Client: A phenylalanine on a strand is the only aromatic residue at this site on my target, an HMA domain-containing protein from Actinomycetes. The sequence, possibly just one domain, is: MRQLNLFVGGMGCRGCVREVTALLRDVPGVETVSADTARSVIRLSGTMQPDSVIAAFNGSTFTPTLLPPTLESDAAEHDRGATTE

My starting design, a 72-residue minibinder, is: SESIEDLIRDIRDLAREVEDPNMRKGARQKIDDRLRMVRQGLDREEIRENLRGFLSILRYYLRENRRRRRRQ

Structure prediction before any mutation:
């Protein structure tokens, strides 16, 4: 299970958020998509590949930036081989 | 709590340090949108909370970006 945070500017309208969400739900392996419009961030969870997530925006008017993982999530993923959890 | 003007100033300052053009454009869009809401008389505390959230993302990005540059 992987979590990704994307910065996507210009999501100030309800239709824009719905469009971005729909694009991302079609990416193989995406299980949840939630928008934090205050922070201009979309949060994904699932088995999806980051490259597939970025590619989903090809041809759209939106440009994502992959944010660094949260410290807690990044630490867990970074240390997966050393400690389970 | 910080004024809306203070928050916008902080966002502009940090956005100048961001190398990613998408995030710089996003900061400008955020500022323009929130200033429009102020002129429309919308809830100022909600506007401040929104700006604080955006500022936190810029701070996070810049902090992590600096760490990555040191590890190149």
């Amino acid at each position: 299970m992987r979590q990704l945070n994307l910065f996507v500017g210009g999501m100030g309208c309800r239709g824009c958020v719905r469009e971005v969400t729909a694009l991302l739900r079609d990416v193989p392996g995406v299980e949840t998509v939630s928008a934090d419009t205050a922070r201009s961030v979309i949060r994904l969870s699932g088995t999806m590949q980051p490259d597939s997530v970025i590619a989903a925006f090809n041809g759209s008017t939106f440009t994502p930036t992959l944010l660094p993982p949260t410290l807690e999530s990044d630490a867990a993923e970074h240390d997966r081989g050393a400690t389970t959890e | 709590s910080e004024s809306i003007e203070d928050l916008i100033r902080d966002i502009r300052d940090l956005a100048r340090e961001v190398e990613d053009p998408n995030m710089r454009k996003g900061a400008r869009q955020k500022i323009d949108d929130r200033l429009r809401m102020v002129r429309q008389g919308l809830d100022r505390e909600e506007i401040r909370e929104n700006l604080r959230g955006f500022l936190s993302i810029l701070r996070y990005y810049l902090r992590e970006n600096r760490r990555r540059r040191r590890r190149q």

Consultant: That phenylalanine is the target's F7. Around it lie strands carrying S40 and T65, a short helix at T37 to R39, and loops around G12 and P68. Every structure and binding outcome we discuss is computed, not measured.

Client: The starting design is our first baseline. Binder D20 hydrogen-bonds to target T65, K30 bonds to the backbone of T37 and A38, and S56 grazes R39. Does D20A/K30F/S56P weaken or strengthen the association?

Consultant: It strengthens it greatly, by prediction. The binder shifts, and F30 settles against target F7, R39 and S40, while A20 and P56 make no lasting contact. Binder K25 gains T63, and Q29 trades a backbone bond for packing against G9 and G10, though N22 and M23 lose some contacts. A ring beside F7 plausibly buries more nonpolar surface, but no mutation can take the credit alone. All three enter the baseline.

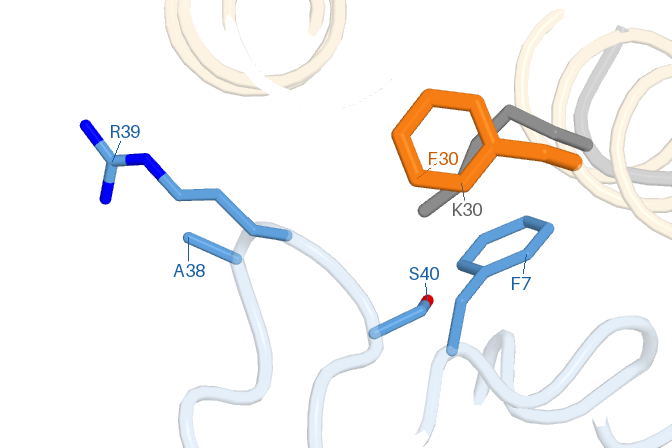
K30F near target F7, A38, R39 and S40, with the old binder laid onto the new pose; the old side chain is gray, the new one orange and the target's residues blue. Only one of the repeated predictions is pictured each time, with dashes for its possible hydrogen bonds; the description keeps to bonds found in a majority of the models.

Client: Binder F54 rests against target F7. What would you expect F54Y to do to binding, if anything?

Consultant: Probably weaken it severely. The prediction cannot place this binder reliably. Tyrosine adds only a hydroxyl, so I infer that this spot lacks room or a partner for a polar tip. F54 stays.

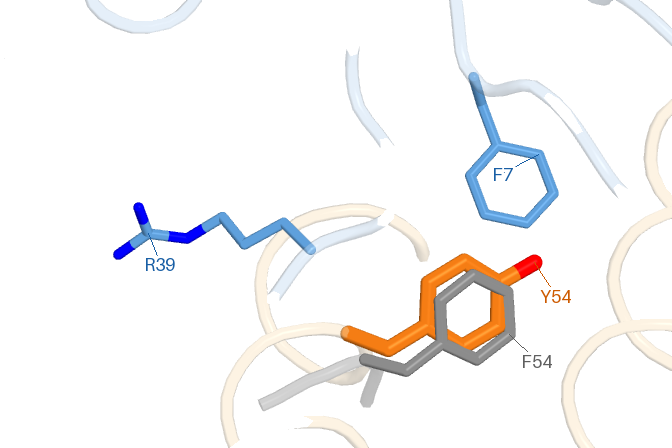
F54Y with target F7 and R39.

Client: Binder D33 lies against target G12 and bonds to its backbone, G53 brushes R39, and F54 meets F7. Is D33Y/G53A/F54M harmful or helpful to the complex?

Consultant: Very harmful, as modelled. Y33 touches G12 and C13 but loses the hydrogen bond, and binder M37 leaves G12. A53 still brushes R39, and M54 still reaches F7. The missing bond or the missing ring at 54 could be responsible. The baseline stands.

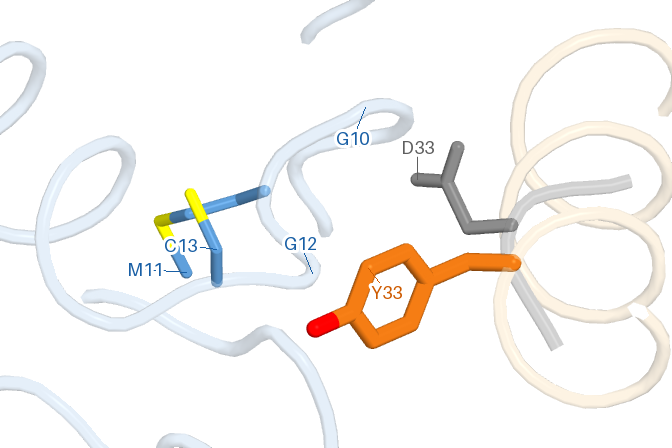
D33Y with target G10, M11, G12 and C13.

Client: Binder N50 sits against target A38. Say whether N50Y hurts or helps.

Consultant: It hurts predicted binding badly. Y50 still touches A38, but binder M37 loses G12. The bulky ring may disturb the fit beside the target's short helix, so we keep N50.

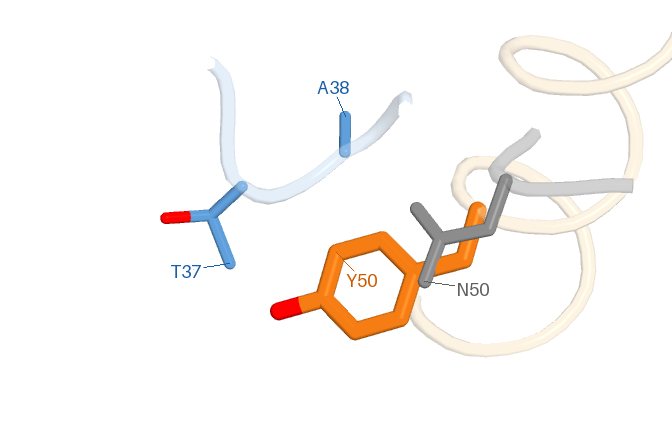
N50Y with target T37 and A38.

Client: Binder F54 contacts target F7, Y61 contacts T65 and P68, and E64 contacts P68. Does F54H/Y61F/E64H loosen or tighten the association?

Consultant: It loosens it in the prediction. H54 keeps F7 and F61 adds L67, but H64 loses P68. Binder R34 gains a backbone bond to T37 and Y60 reaches L71, yet the design still falls behind. Polar histidine may suit F7 less well, though the mutations cannot be separated here. None is kept.

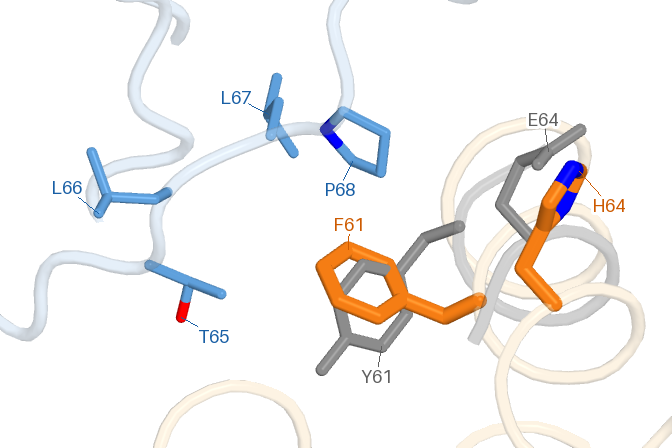
Y61F/E64H with target T65, L66, L67 and P68.

Client: Binder E2, in the loop at the start of the chain, has no lasting contact with the target. What do you expect from E2P?

Consultant: Probably stronger binding. P2 makes no lasting contact either, so the interface does not explain the gain. Proline may steady the chain ahead of the first helix. E2P joins the baseline.

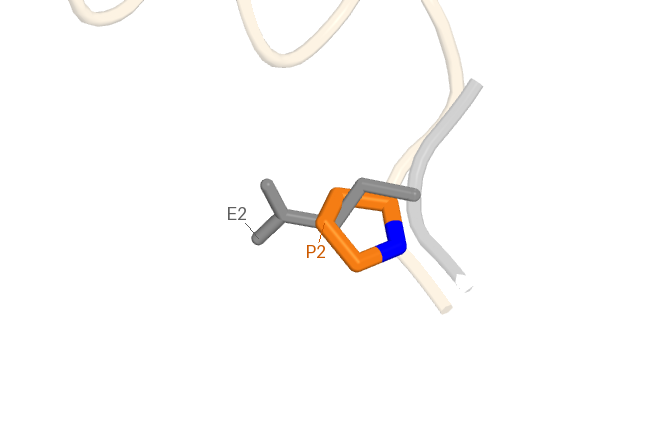
E2P, with no target residue close enough to be drawn.

Client: Binder A27 just reaches target F7, F30 lies against F7, R39 and S40, and I57 meets R39 and L67. Does A27V/F30Y/I57A harm or help the complex?

Consultant: The predicted harm is large, and no dependable binding arrangement emerges. Valine and tyrosine may crowd F7, while alanine gives up much of isoleucine's nonpolar surface. Any of these could matter, and the baseline is unchanged.

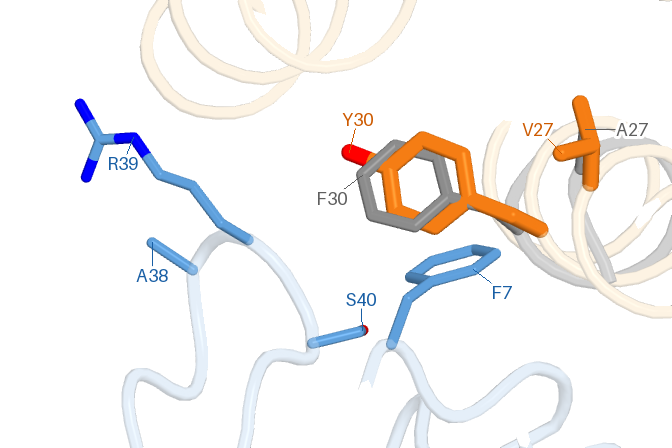
F30Y/A27V laid onto the earlier design's pose, with target F7, A38, R39 and S40.

Client: In this baseline, binder Y61 leans on target T65. Tell me whether Y61F alone hurts or helps.

Consultant: It hurts, according to the prediction. F61 keeps T65, but binder I57 loses L67 and E64 loses P68. The hydroxyl may help position this end of the helix, although it shows no hydrogen bond to the target. Y61 stays.

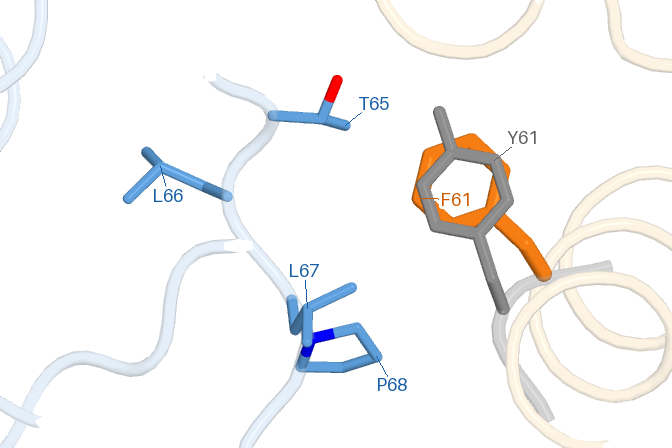
Y61F with target T65, L66, L67 and P68.

Client: Binder N22 hydrogen-bonds to target T65 and the P64 backbone, and N50 touches A38. Y60 rests on P68 and L71 and bonds to the P69 backbone. Does N22L/N50W/Y60F weaken or strengthen the association?

Consultant: It is predicted to weaken it sharply, leaving the binder's position uncertain. Leucine and phenylalanine side chains cannot make those hydrogen bonds, and tryptophan adds bulk where tyrosine fares poorly. Each is a plausible cause, and none carries forward.

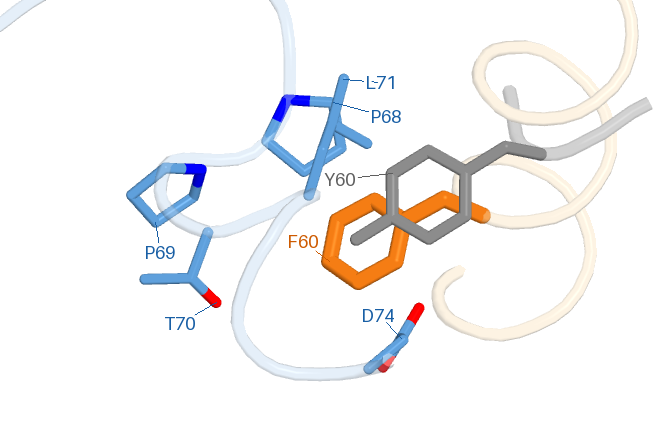
Y60F with target P68, P69, T70, L71 and D74.

Client: Binder G26 skims target F7, G9 and T63, G53 skims R39, and Y61 touches T65. How would you expect G26L/G53E/Y61G to affect binding?

Consultant: It probably weakens it a great deal, and no trustworthy complex is found. Glycine at 26 may let the helix approach the target's strands, where leucine would need room. Losing the ring at 61 or adding a charge at 53 could also contribute. The baseline holds.

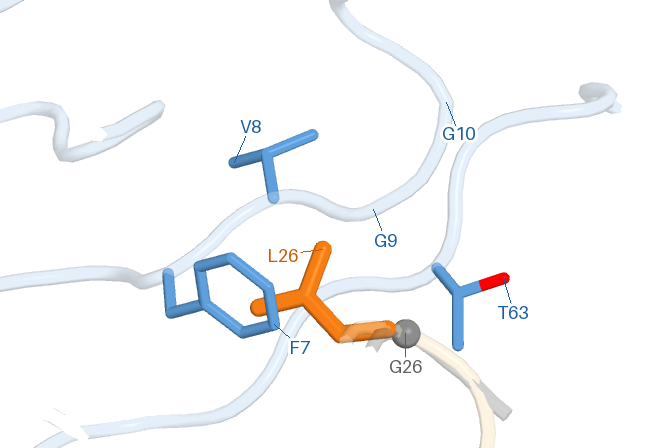
G26L laid onto the earlier design's pose, with target F7, V8, G9, G10 and T63.

Client: Binder A27 has only glancing contact with target F7. Is A27S harmful or helpful?

Consultant: Very harmful in the prediction, which no longer settles on a reliable placement. A hydroxyl may be costly to bury beside F7, and serine favors helices less than alanine does. Even a lightly touching residue can matter, so A27 remains.

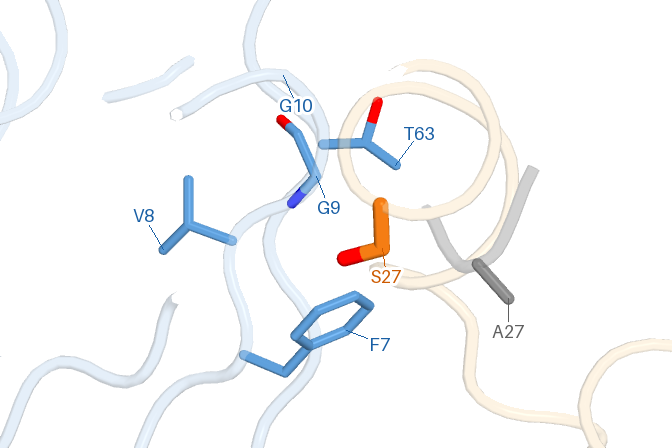
A27S laid onto the earlier design's pose, with target F7, V8, G9, G10 and T63.

Client: Back at binder F54, which sits against target F7, say whether F54L hurts or helps.

Consultant: It hurts computed binding considerably. L54 still meets F7, but the binder shifts, breaking hydrogen bonds from its N22 to T65 and its Q29 to the T61 backbone. Given the tyrosine result too, I infer that both a flat ring and a nonpolar tip matter. We keep F54.

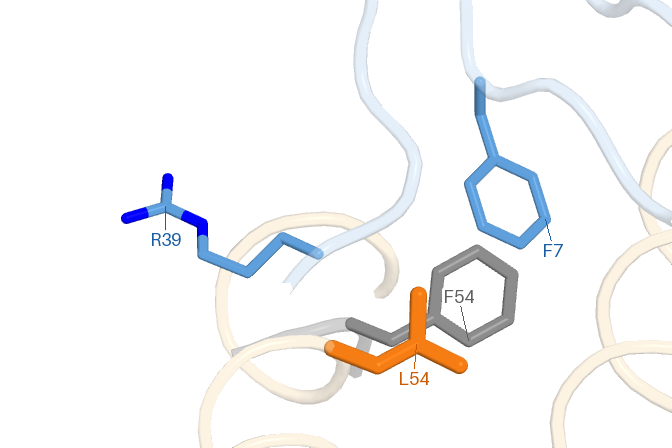
F54L with target F7 and R39.

Client: Binder N65, on the third helix, has no persistent target contact. Does N65E weaken or strengthen the association?

Consultant: It strengthens the predicted association. E65 stays clear of the target too, so contacts offer no explanation. Glutamate favors helices more than asparagine and might pair with the binder's nearby arginines. N65E enters the baseline.

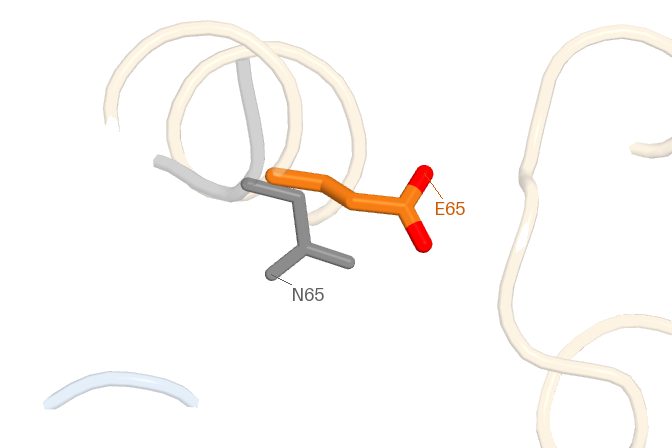
N65E, with no target residue near enough to be drawn.

Client: Binder N50 still touches target A38. What would you expect N50K to do?

Consultant: Probably weaken binding. K50 keeps A38, but binder R34 loses its bond to the A38 backbone and M37 loses G12. Tyrosine also costs that G12 contact, suggesting that larger side chains here unsettle the neighboring helix. N50 stays.

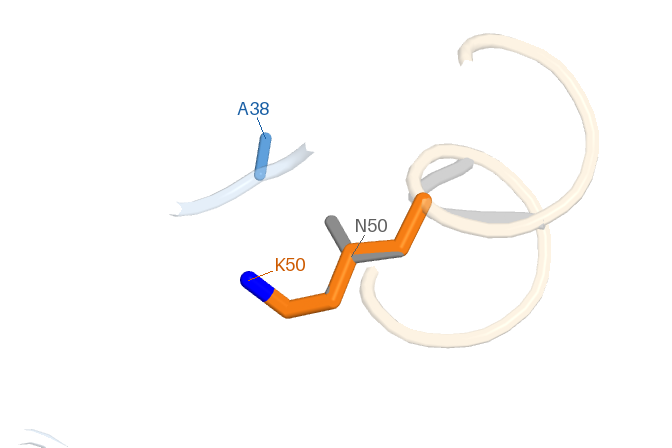
N50K with target A38.

Client: Binder N22 bonds to target P64 and T65, N50 meets A38, and I57 lies against R39 and L67. Is N22H/N50D/I57E harmful or helpful to the complex?

Consultant: Strongly harmful, by prediction, with no convincing fit to the target. Although glutamate might seem a match for R39, it also puts a charge near nonpolar L67. Histidine may miss asparagine's bonds, and the effect of D50 cannot be separated. We keep the baseline.

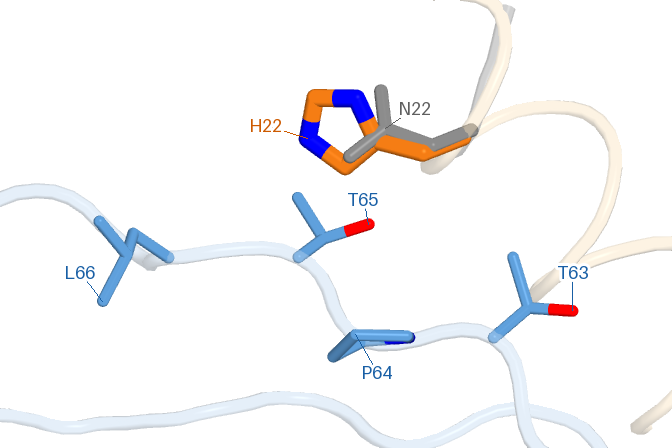
N22H laid onto the earlier design's pose, with target T63, P64, T65 and L66.

Client: Binder G53 grazes target R39, F54 meets F7, and I57 spans R39 and L67. Tell me whether G53T/F54L/I57H hurts or helps.

Consultant: It hurts heavily, as modelled. T53 and L54 keep the same partners, while H57 holds R39 but loses L67. Binder N22 gives up its T65 bond and touches T63, and R34 gains a bond to the T37 backbone. F54L is damaging alone, so it may account for much of this. Nothing is adopted.

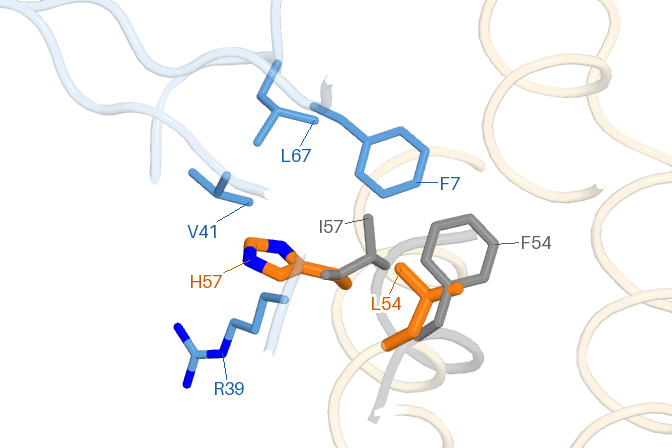
I57H/F54L with target F7, R39, V41 and L67.

Client: Binder Y61 now touches target T65 and P68. Does Y61M loosen or tighten the association?

Consultant: The prediction is that it loosens it. M61 contacts L67 and P68 but leaves T65. Again binder N22 trades its T65 bond for contact with T63, and R34 bonds to the T37 backbone. Since phenylalanine also falls short, tyrosine's full shape seems to matter, and it stays.

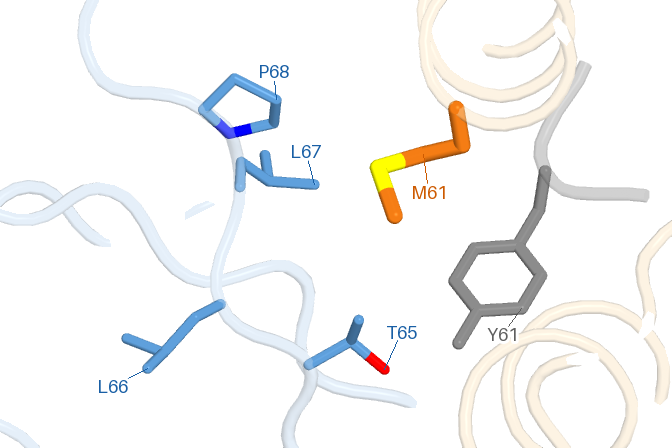
Y61M with target T65, L66, L67 and P68.

Client: Binder R34 hydrogen-bonds to the backbone of target A38. What do you expect R34Q to do to binding?

Consultant: Probably weaken it. Q34 makes no lasting contact, and binder F30 loses R39. Glutamine is likely too short to reach the backbone as arginine does. R34 stays.

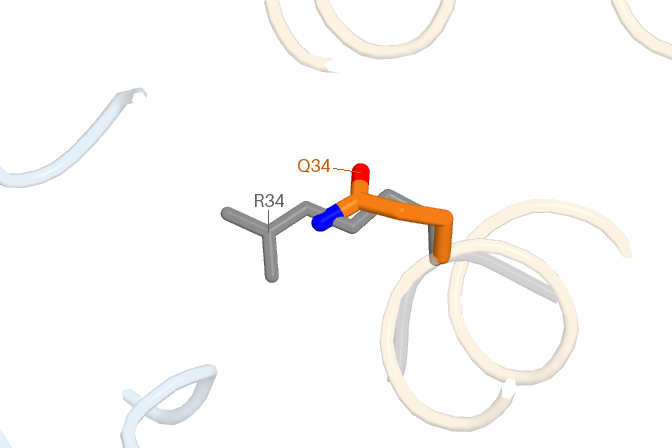
R34Q with the old binder laid onto the new pose and no target residue close enough to be drawn.

Client: Which design is best overall?

Consultant: The one carrying E2P/D20A/K30F/S56P/N65E. It is predicted to bind far better than the start, with a confidently modelled interface. Its sequence is: SPSIEDLIRDIRDLAREVEAPNMRKGARQFIDDRLRMVRQGLDREEIRENLRGFLPILRYYLREERRRRRRQ

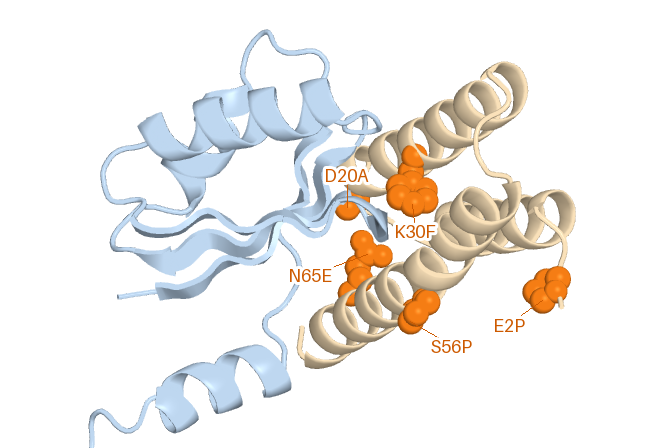
The whole final complex, with the target pale blue, the binder pale orange and side chains that differ from the start as orange spheres.

Client: So what does this target want from a binder?

Consultant: The predictions favor a nonpolar center around target F7, formed by binder M23, F30 and F54, with small G26 and A27 alongside and I57 bridging target R39 and L67. The evidence is firmest for phenylalanine at 54 and alanine at 27; the other positions here change only in combination or not at all.

Around that center, they favor polar side chains that reach the target's backbone: binder N22 to P64, Q29 to T61, D33 to G12, R34 to A38 and Y60 to P69. Compact N50 suits target A38, and Y61 suits T65 and P68. Away from the interface, binder P2 and E65 help, perhaps by steadying the fold.

They disfavor added hydroxyls at binder positions 27 and 54, leucine at 54, larger residues at 50, glutamine at 34 and replacements for Y61. Keeping a contact is not enough: several designs with weaker predicted binding keep the mutated residue's partner while losing contacts elsewhere.